The target was a DUF1476 domain-containing protein from Planctomycetota.

Target sequence: MSESGFERREEGFEAKFQAEGDQKFRLEMRRDKLFAQWVSGQLELSGEDAEDYAKTVIRADLQEPGDQDVIAKVQADLAAKGIEISAAELQEELDLCAEDAAAENG

Starting nanobody, numbered sequentially along the chain: QVQLVESGGGLVQAGDSLRLSCAASGLISRLDILGWFRQAPGREREFVASIDAKDGSTYGTDSVKGRFAISRDNAKNTMYLQMNSLKPEDTAVYYCAALEILPDPGVDVYWGQGTQVTVSS

Predicted complex (target, then binder):
């Protein structure tokens, strides 16, 4: 086994590691978009208002690691409209959105 | 449809400054969020800073606030990350990213190939 074989194997590992990270990030952004779309339905937003809302959800997720900040933001947005949905129920919907994002072909 | 190319990385000493550039080409008019991420060896890619493609508002993560500034030159289709007061902990490959939020459920994500920043103590 040559040094070239070792170097190519190491390069393959690095490319796979980065590709898996890129896929994880893409799936998380898609999850956030699906979640924001569901929340927009609860808030009776449509069109550009719903698209703008989705941007706020995605940016909130980028700013803080973990799901707690996204859940807290959405809960507050819903409460401002008089809609009471518990953090646990919101987490369940977010998890469903994650499953939907992962089930997409491609 | 969108290509991003980073430049400006290098080896510097703690306390130095660097400016990273991210040149964008292709169908860039529909991008919603632009940003910088970084990845140290063996760690997950982490968010550094973002800029809203329409209103220009910026946000930087707590670890870089006051030291890094994201900006954009629309005439050159180039985004910048000005990095001041660099620390060894800032050592990473820096990636620019662009997000396009689609009307149907989805987000397109575009990545550059990265530029290495190494900060020695």
């Amino acid at each position: 086994m040559s040094e070239s074989g070792f170097e190519r194997r190491e390069e393959g590992f690095e490319a796979k590691f980065q590709a898996e990270g890129d896929q994880k990030f893409r799936l998380e952004m898609r999850r956030d978009k699906l979640f924001a779309q569901w929340v927009s339905g609860q808030l009776e937003l449509s069109g550009e208002d719903a698209e703008d809302y989705a941007k706020t959800v995605i940016r909130a997720d980028l700013q803080e690691p973990g799901d707690q900040d996204v859940i807290a933001k959405v809960q507050a947005d819903l409460a401002a409209k008089g809609i009471e949905i518990s953090a646990a129920e919101l987490q369940e919907e977010l998890d469903l959105c994650a499953e939907d994002a992962a089930a997409e072909n491609g | 449809q969108v290509q991003l190319v980073e430049s400006g990385g290098g080896l510097v000493q703690a306390g130095d400054s660097l400016r990273l550039s991210c040149a964008a080409s292709g169908l860039i008019s529909r991008l919603d969020i632009l940003g910088w991420f970084r990845q140290a060896p063996g760690r997950e890619r982490e968010f550094v800073a973002s800029i809203d493609a329409k209103d220009g508002s910026t946000y930087g993560t707590d670890s870089v606030k006051g030291r890094f500034a994201i900006s954009r030159d629309n005439a050159k289709n180039t985004m910048y990350l000005q990095m001041n007061s660099l620390k060894p902990e800032d050592t990473a490959v820096y990636y620019c990213a662009a997000l396009e939020i689609l009307p149907d459920p989805g987000v397109d994500v575009y990545w550059g190939q990265g530029t290495q920043v190494t900060v020695s103590s």

All structures and binding effects described here were predicted by computation, and none was measured.

## Asp104→Ile

The first variant carried Asp104→Ile in the binder's CDR3, where the aspartate had no persistent contact with the target. Predicted binding was essentially unchanged, and the starting design remained the incumbent, the best design so far. The isoleucine only grazed target Lys33. Elsewhere, binder Ile101 gained contact with target Ala54, while binder Arg45 lost its salt bridge to target Asp22. Position 104 was probably too peripheral for a hydrophobic side chain to add much.

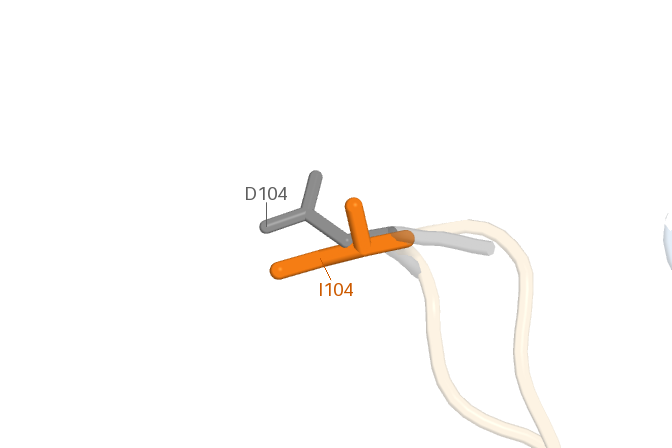
Asp104→Ile, with no target residue near enough to draw; close-ups show the old side chain in gray, the new one in orange and target residues in blue. In every panel, a dashed line is a polar contact in that particular model; the text follows the consensus of the predictions, so the two can differ.

## Leu99→Asn

Leu99→Asn replaced a CDR3 leucine that rested against target Met29. The variant was predicted to bind far more weakly and was discarded. No reliable model of the complex emerged, so its contacts could not be read. A plausible explanation was that a polar amide gave up its hydrogen bonds to water without finding partners on this nonpolar patch.

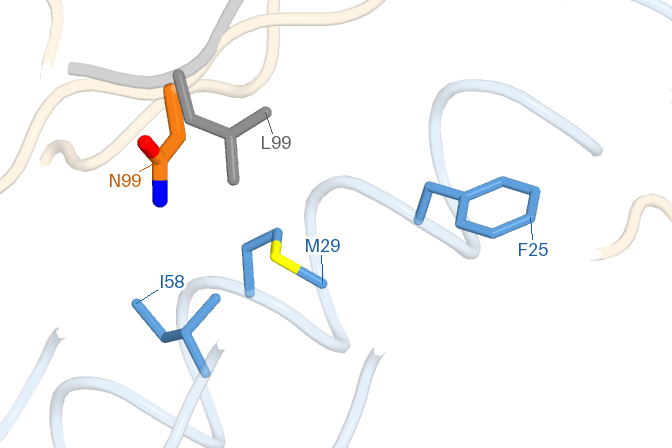
Leu99→Asn beside target Phe25, Met29 and Ile58.

## Tyr59→Ala and Ile101→Tyr

This variant combined Tyr59→Ala in CDR2 with Ile101→Tyr in CDR3. The tyrosine had lain against target Gln63, and the isoleucine against target Lys33, Lys55 and Ile58. Together the replacements were predicted to weaken binding greatly, and the incumbent stood. The binder's placement was too uncertain to interpret. Lost contact at position 59 or crowding at 101 could have been responsible, but the two could not be separated.

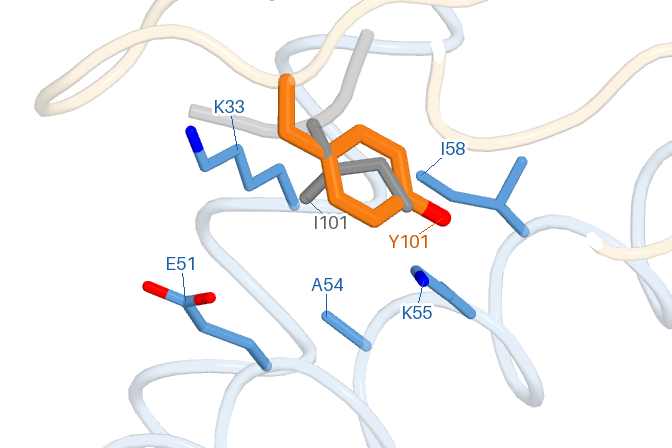
Ile101→Tyr among target Lys33, Glu51, Ala54, Lys55 and Ile58.

## Leu99→Ile

Leu99→Ile exchanged the CDR3 leucine that contacted target Met29 for its isomer. The variant was predicted to bind more tightly and became the incumbent. The isoleucine made light contact with target Met29, Ile58 and Leu62. Branching nearer the backbone may have suited the shape of this patch while preserving the hydrophobic character that asparagine lacked.

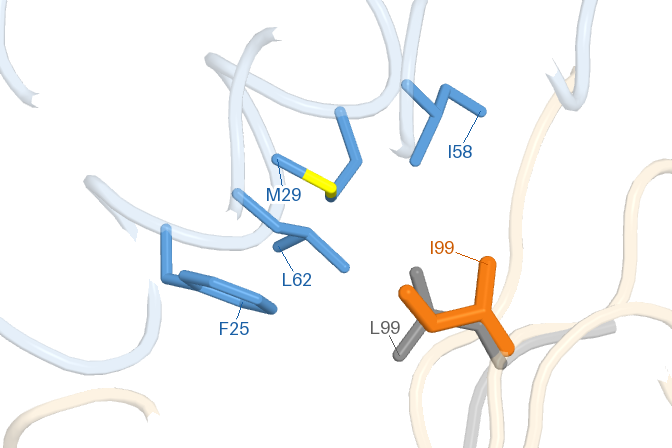
Leu99→Ile with target Phe25, Met29, Ile58 and Leu62.

## Asp52→Tyr

In CDR2, Asp52→Tyr removed an aspartate that lay against target Lys55 and formed salt bridges with both Lys55 and Arg59. This replacement was predicted to weaken binding and was not retained. The tyrosine leaned on the same residues but could not pair with their charges. New salt bridges joined binder Asp32 to target Lys55 and binder Lys54 to the target's own Asp52, while binder Ile33 lost contact with Lys55. These gains apparently failed to make up for a carboxylate placed between positive side chains.

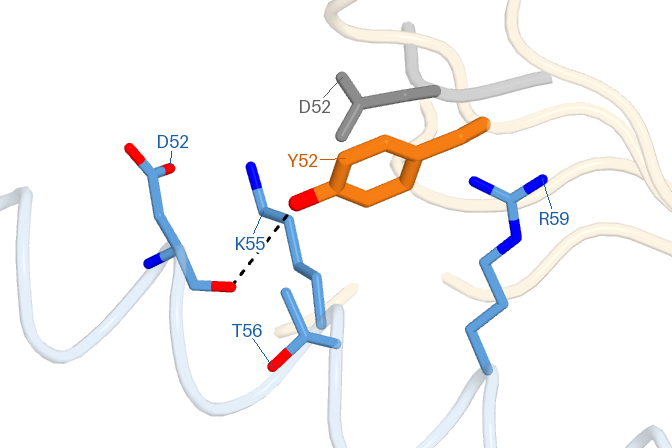
Binder Asp52→Tyr near target Asp52, Lys55, Thr56 and Arg59.

## Gly106→Asp

Gly106→Asp added a side chain at a CDR3 position that had only brushed target Lys33. The variant was predicted to bind worse, leaving the incumbent in place. Yet the aspartate formed a salt bridge with target Arg26, and binder Val107 gained a backbone hydrogen bond to the same arginine. The contacts therefore did not explain the loss. The loop may have depended on backbone angles that glycine adopts more easily than other residues.

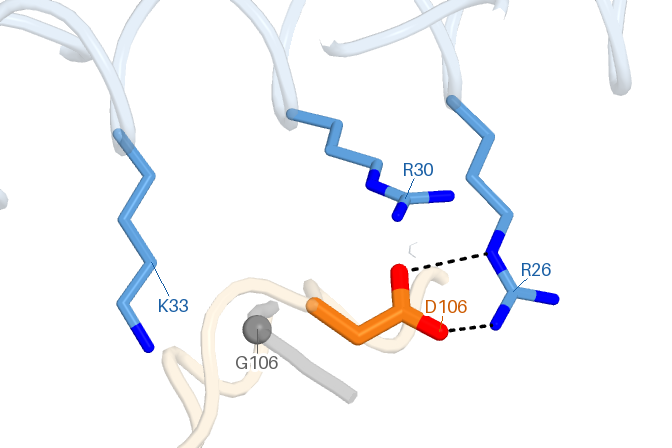
Gly106→Asp with target Arg26, Arg30 and Lys33.

## Ile33→Val

Ile33→Val removed one carbon from a CDR1 side chain that sat against target Lys55 and Ile58. Much weaker binding was predicted, and the variant was dropped. The binder shifted, bringing the valine against target Arg59 and Leu62, and binder Ile99 against Leu62 too. Binder Arg45 and Asp52 lost their salt bridges to target Asp22 and Lys55, respectively, and binder Val107 left target Lys33. The isoleucine's extra length seemed to help hold the whole interface in register.

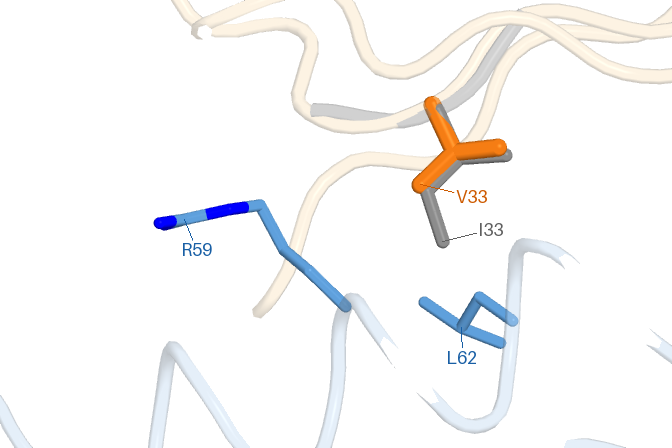
Ile33→Val with target Arg59 and Leu62, the earlier binder superimposed on the new pose.

## Asp108→Met

The CDR3 aspartate replaced in Asp108→Met had no lasting contact with the target. The variant was predicted to bind more weakly and was set aside. Methionine found no stable partner either, although binder Ile99 settled against target Leu62 and binder Ile33 lost target Ile58. Direct contacts gave no clear explanation, but a negative charge may have been useful near the target's arginines.

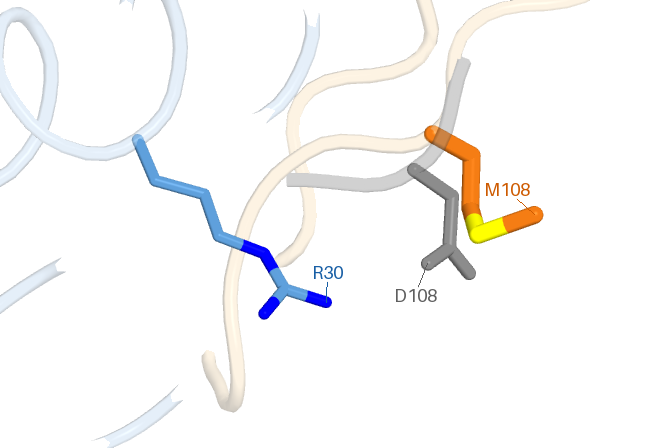
Asp108→Met near target Arg30.

## Ile101→Arg and Gly106→Glu

Ile101→Arg and Gly106→Glu introduced opposite charges into CDR3. The isoleucine had nestled against target Lys33, Ala54, Lys55 and Ile58, whereas the glycine had scarcely reached Lys33. The pair was predicted to bind far worse than the incumbent and was rejected. No dependable pose was obtained. Arginine would have put a positive charge between target lysines, and glutamate repeated the loss of glycine seen with Gly106→Asp, so either or both could have contributed.

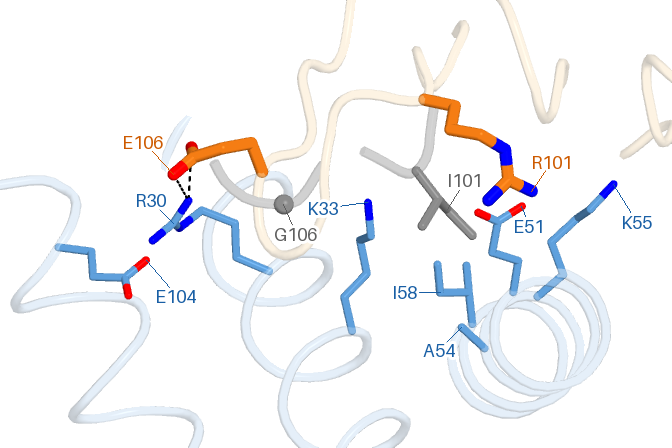
Ile101→Arg and Gly106→Glu with target residues including Arg30, Lys33, Lys55 and Ile58.

## Tyr59→Trp and Val109→Ile

Tyr59→Trp and Val109→Ile enlarged side chains in CDR2 and CDR3. The tyrosine had contacted target Arg59 and Gln63, hydrogen bonding to the arginine, and the valine had rested on target Phe25 and Met29. These replacements were predicted to weaken binding severely, and neither was kept. Tryptophan preserved the packing but not the hydrogen bond. The isoleucine lay instead against target Arg26, with a backbone hydrogen bond to it, and binder Ile33 lost target Ile58. Added bulk may have disturbed the fit, although neither replacement could be blamed individually.

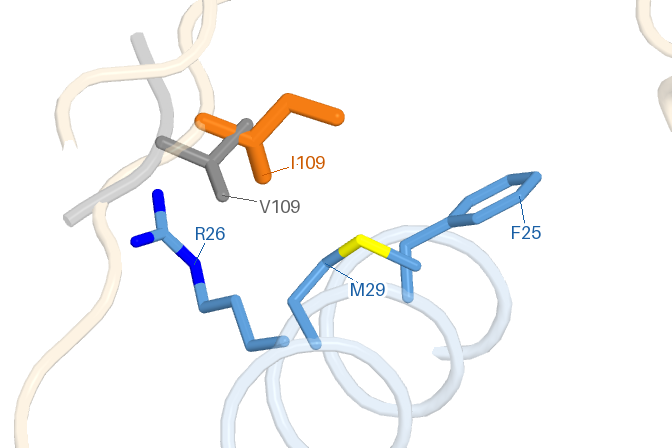
Val109→Ile with target Phe25, Arg26 and Met29.

## Glu100→Asp and Leu102→Gly

Glu100→Asp and Leu102→Gly both shortened CDR3 side chains. The glutamate had no consistent target contact, and the leucine had hydrogen bonded to target Lys33 through its backbone. This variant was predicted to bind better and became the new incumbent, retaining Ile99.

Asp100 remained clear of the target, and Gly102 kept the backbone bond. Binder Ile101 and Gly106 gained their own backbone hydrogen bonds to Lys33, and binder Arg45 gained a hydrogen bond to target Gln18. The altered loop probably wrapped more closely around the lysine, but the benefit could be assigned only to the pair.

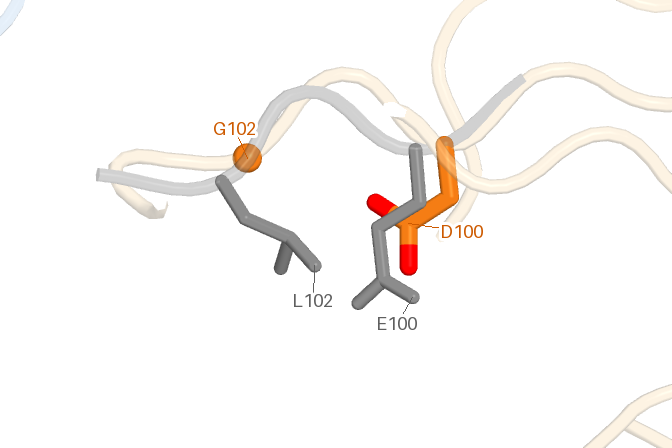
Leu102→Gly and Glu100→Asp, with no target residue near enough to draw.

## Tyr59→Gln

Tyr59→Gln replaced the CDR2 ring that lay against target Gln63 in the incumbent. The replacement was predicted to strengthen binding and was carried forward. Glutamine packed against target Arg59, while binder Ser50 and Gly60 gained backbone hydrogen bonds to target Arg59 and Gln63, respectively. Binder Ile101 lost contact with target Ala54. A slimmer side chain, still long enough to reach the arginine, may have let this strand approach the target helix. That reading was compatible with the alanine and tryptophan variants, although each had carried another replacement.

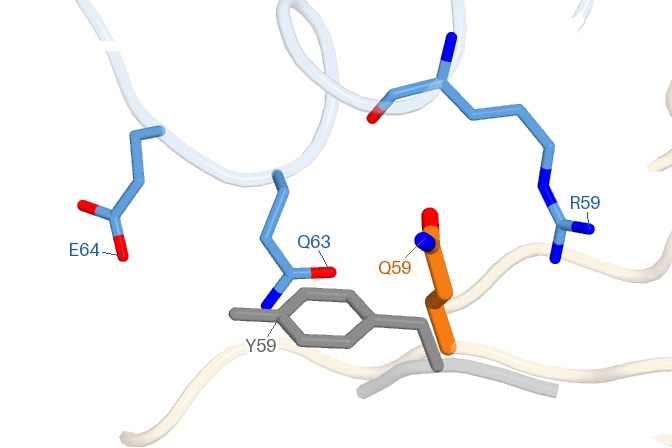
Tyr59→Gln with target Arg59, Gln63 and Glu64.

## Asp108→Glu

Asp108→Glu lengthened a CDR3 side chain that had no regular target partner, while keeping its charge. The variant was predicted to bind about as well as the incumbent, which was retained. Glutamate made only glancing contact with target Arg26 and Arg30. Taken with the methionine result, this suggested that charge mattered more than reach at position 108.

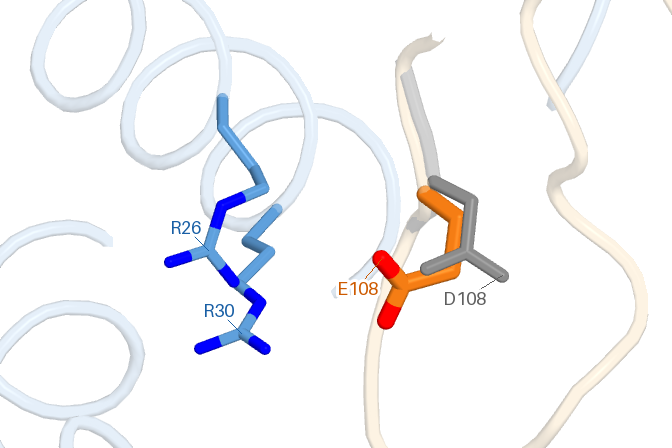
Asp108→Glu near target Arg26 and Arg30.

## Pro105→Thr and Asp108→Glu

Pro105→Thr was paired with Asp108→Glu in CDR3. The proline had lightly touched target Lys33 and Glu104, and the aspartate had no sustained contact. Predicted binding hardly moved, so the incumbent stayed. Threonine skimmed target Lys33, and glutamate skimmed target Arg26. Since Asp108→Glu alone had been neutral, the proline ring appeared dispensable.

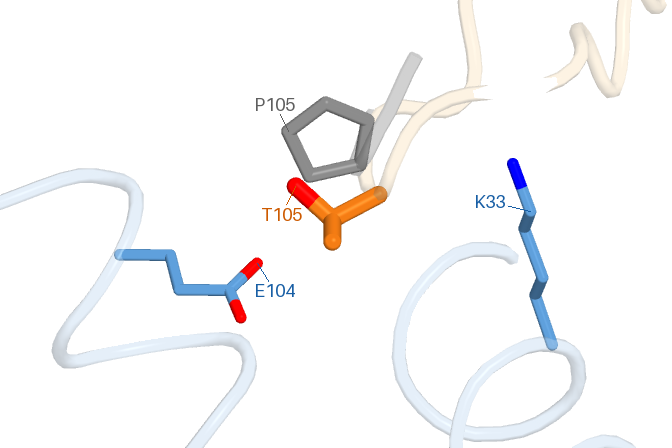
Pro105→Thr beside target Lys33 and Glu104.

## Asp32→Lys and Gly102→Pro

Asp32→Lys reversed a CDR1 charge in faint contact with target Lys55. Gly102→Pro stiffened CDR3 where its backbone hydrogen bonded to target Lys33. The combination was predicted to bind more weakly and was not adopted.

The lysine grazed target Glu51 and Lys55, and proline kept the backbone bond. However, binder Ile101 lost its backbone bond to Lys33, and binder Arg45 and Trp111 both lost target Asp22. In exchange came a salt bridge from binder Asp52 to target Arg59, contact between binder Ile101 and target Ala54, and a backbone bond from binder Val109 to target Arg26. Charge repulsion, loop rigidity or both may have outweighed these gains.

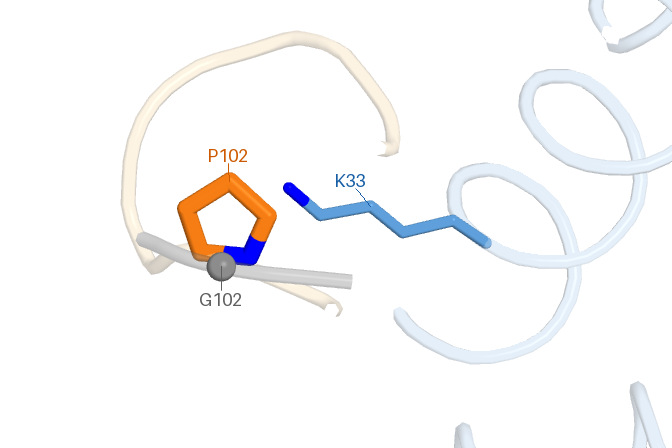
Gly102→Pro next to target Lys33.

## Asp104→Pro

Asp104→Pro altered a CDR3 residue whose backbone by then hydrogen bonded to target Lys33. The replacement was predicted to leave binding much the same, and the incumbent was kept. Proline made no steady contact with the target. Other backbone groups in the loop presumably sufficed to hold the lysine, consistent with this position's earlier tolerance of isoleucine.

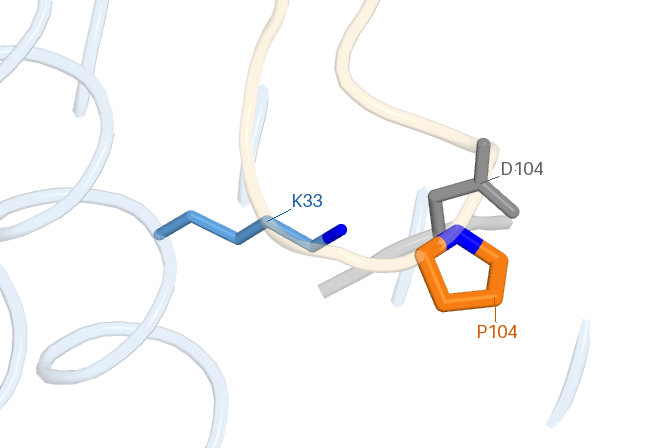
Asp104→Pro near target Lys33.

## What the predictions favored

The best design carried Tyr59→Gln, Leu99→Ile, Glu100→Asp and Leu102→Gly. Its interface was modelled with confidence, and it was predicted to bind far more tightly than the starting nanobody.

Final sequence: QVQLVESGGGLVQAGDSLRLSCAASGLISRLDILGWFRQAPGREREFVASIDAKDGSTQGTDSVKGRFAISRDNAKNTMYLQMNSLKPEDTAVYYCAAIDIGPDPGVDVYWGQGTQVTVSS

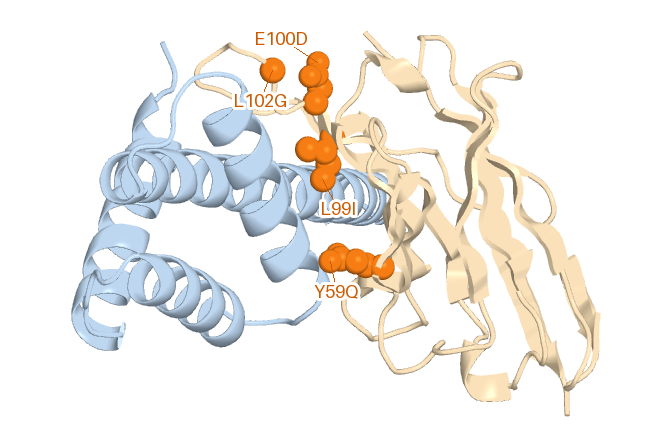
The final complex, with the target in pale blue, the binder in pale orange and side chains that differ from the start as orange spheres.

The predictions favored closely fitted hydrophobic side chains against the target's helices. Binder Ile33 and Ile101 covered target Lys55 and Ile58, and binder Ile99 finally rested on target Phe25. Binder Phe37, Phe47, Val107, Val109 and Trp111 extended this surface, which took in target Phe25, Met29 and Leu62, although none of them was varied alone.

Polar contacts surrounded this core. Target Lys33 was held by the CDR3 backbone in a loop with glycines at 102 and 106. Target Lys55 paired with binder Asp52, and target Arg59 was met by binder Ser50, Ser57 and Gln59. Binder Arg45 and Lys54 formed salt bridges with target Asp22 and Glu48, respectively. An acidic residue appeared preferable at binder position 108, whereas 104 and 105 tolerated the replacements tried.

The predictions argued against shortening binder Ile33, making position 99 polar, replacing the acids at 52 or 108 with tyrosine or methionine, respectively, and adding an acidic side chain at 106. Evidence from paired replacements only also cautioned against bulky or positive residues at 101, alanine or tryptophan at 59, isoleucine at 109, lysine at 32 and proline at 102.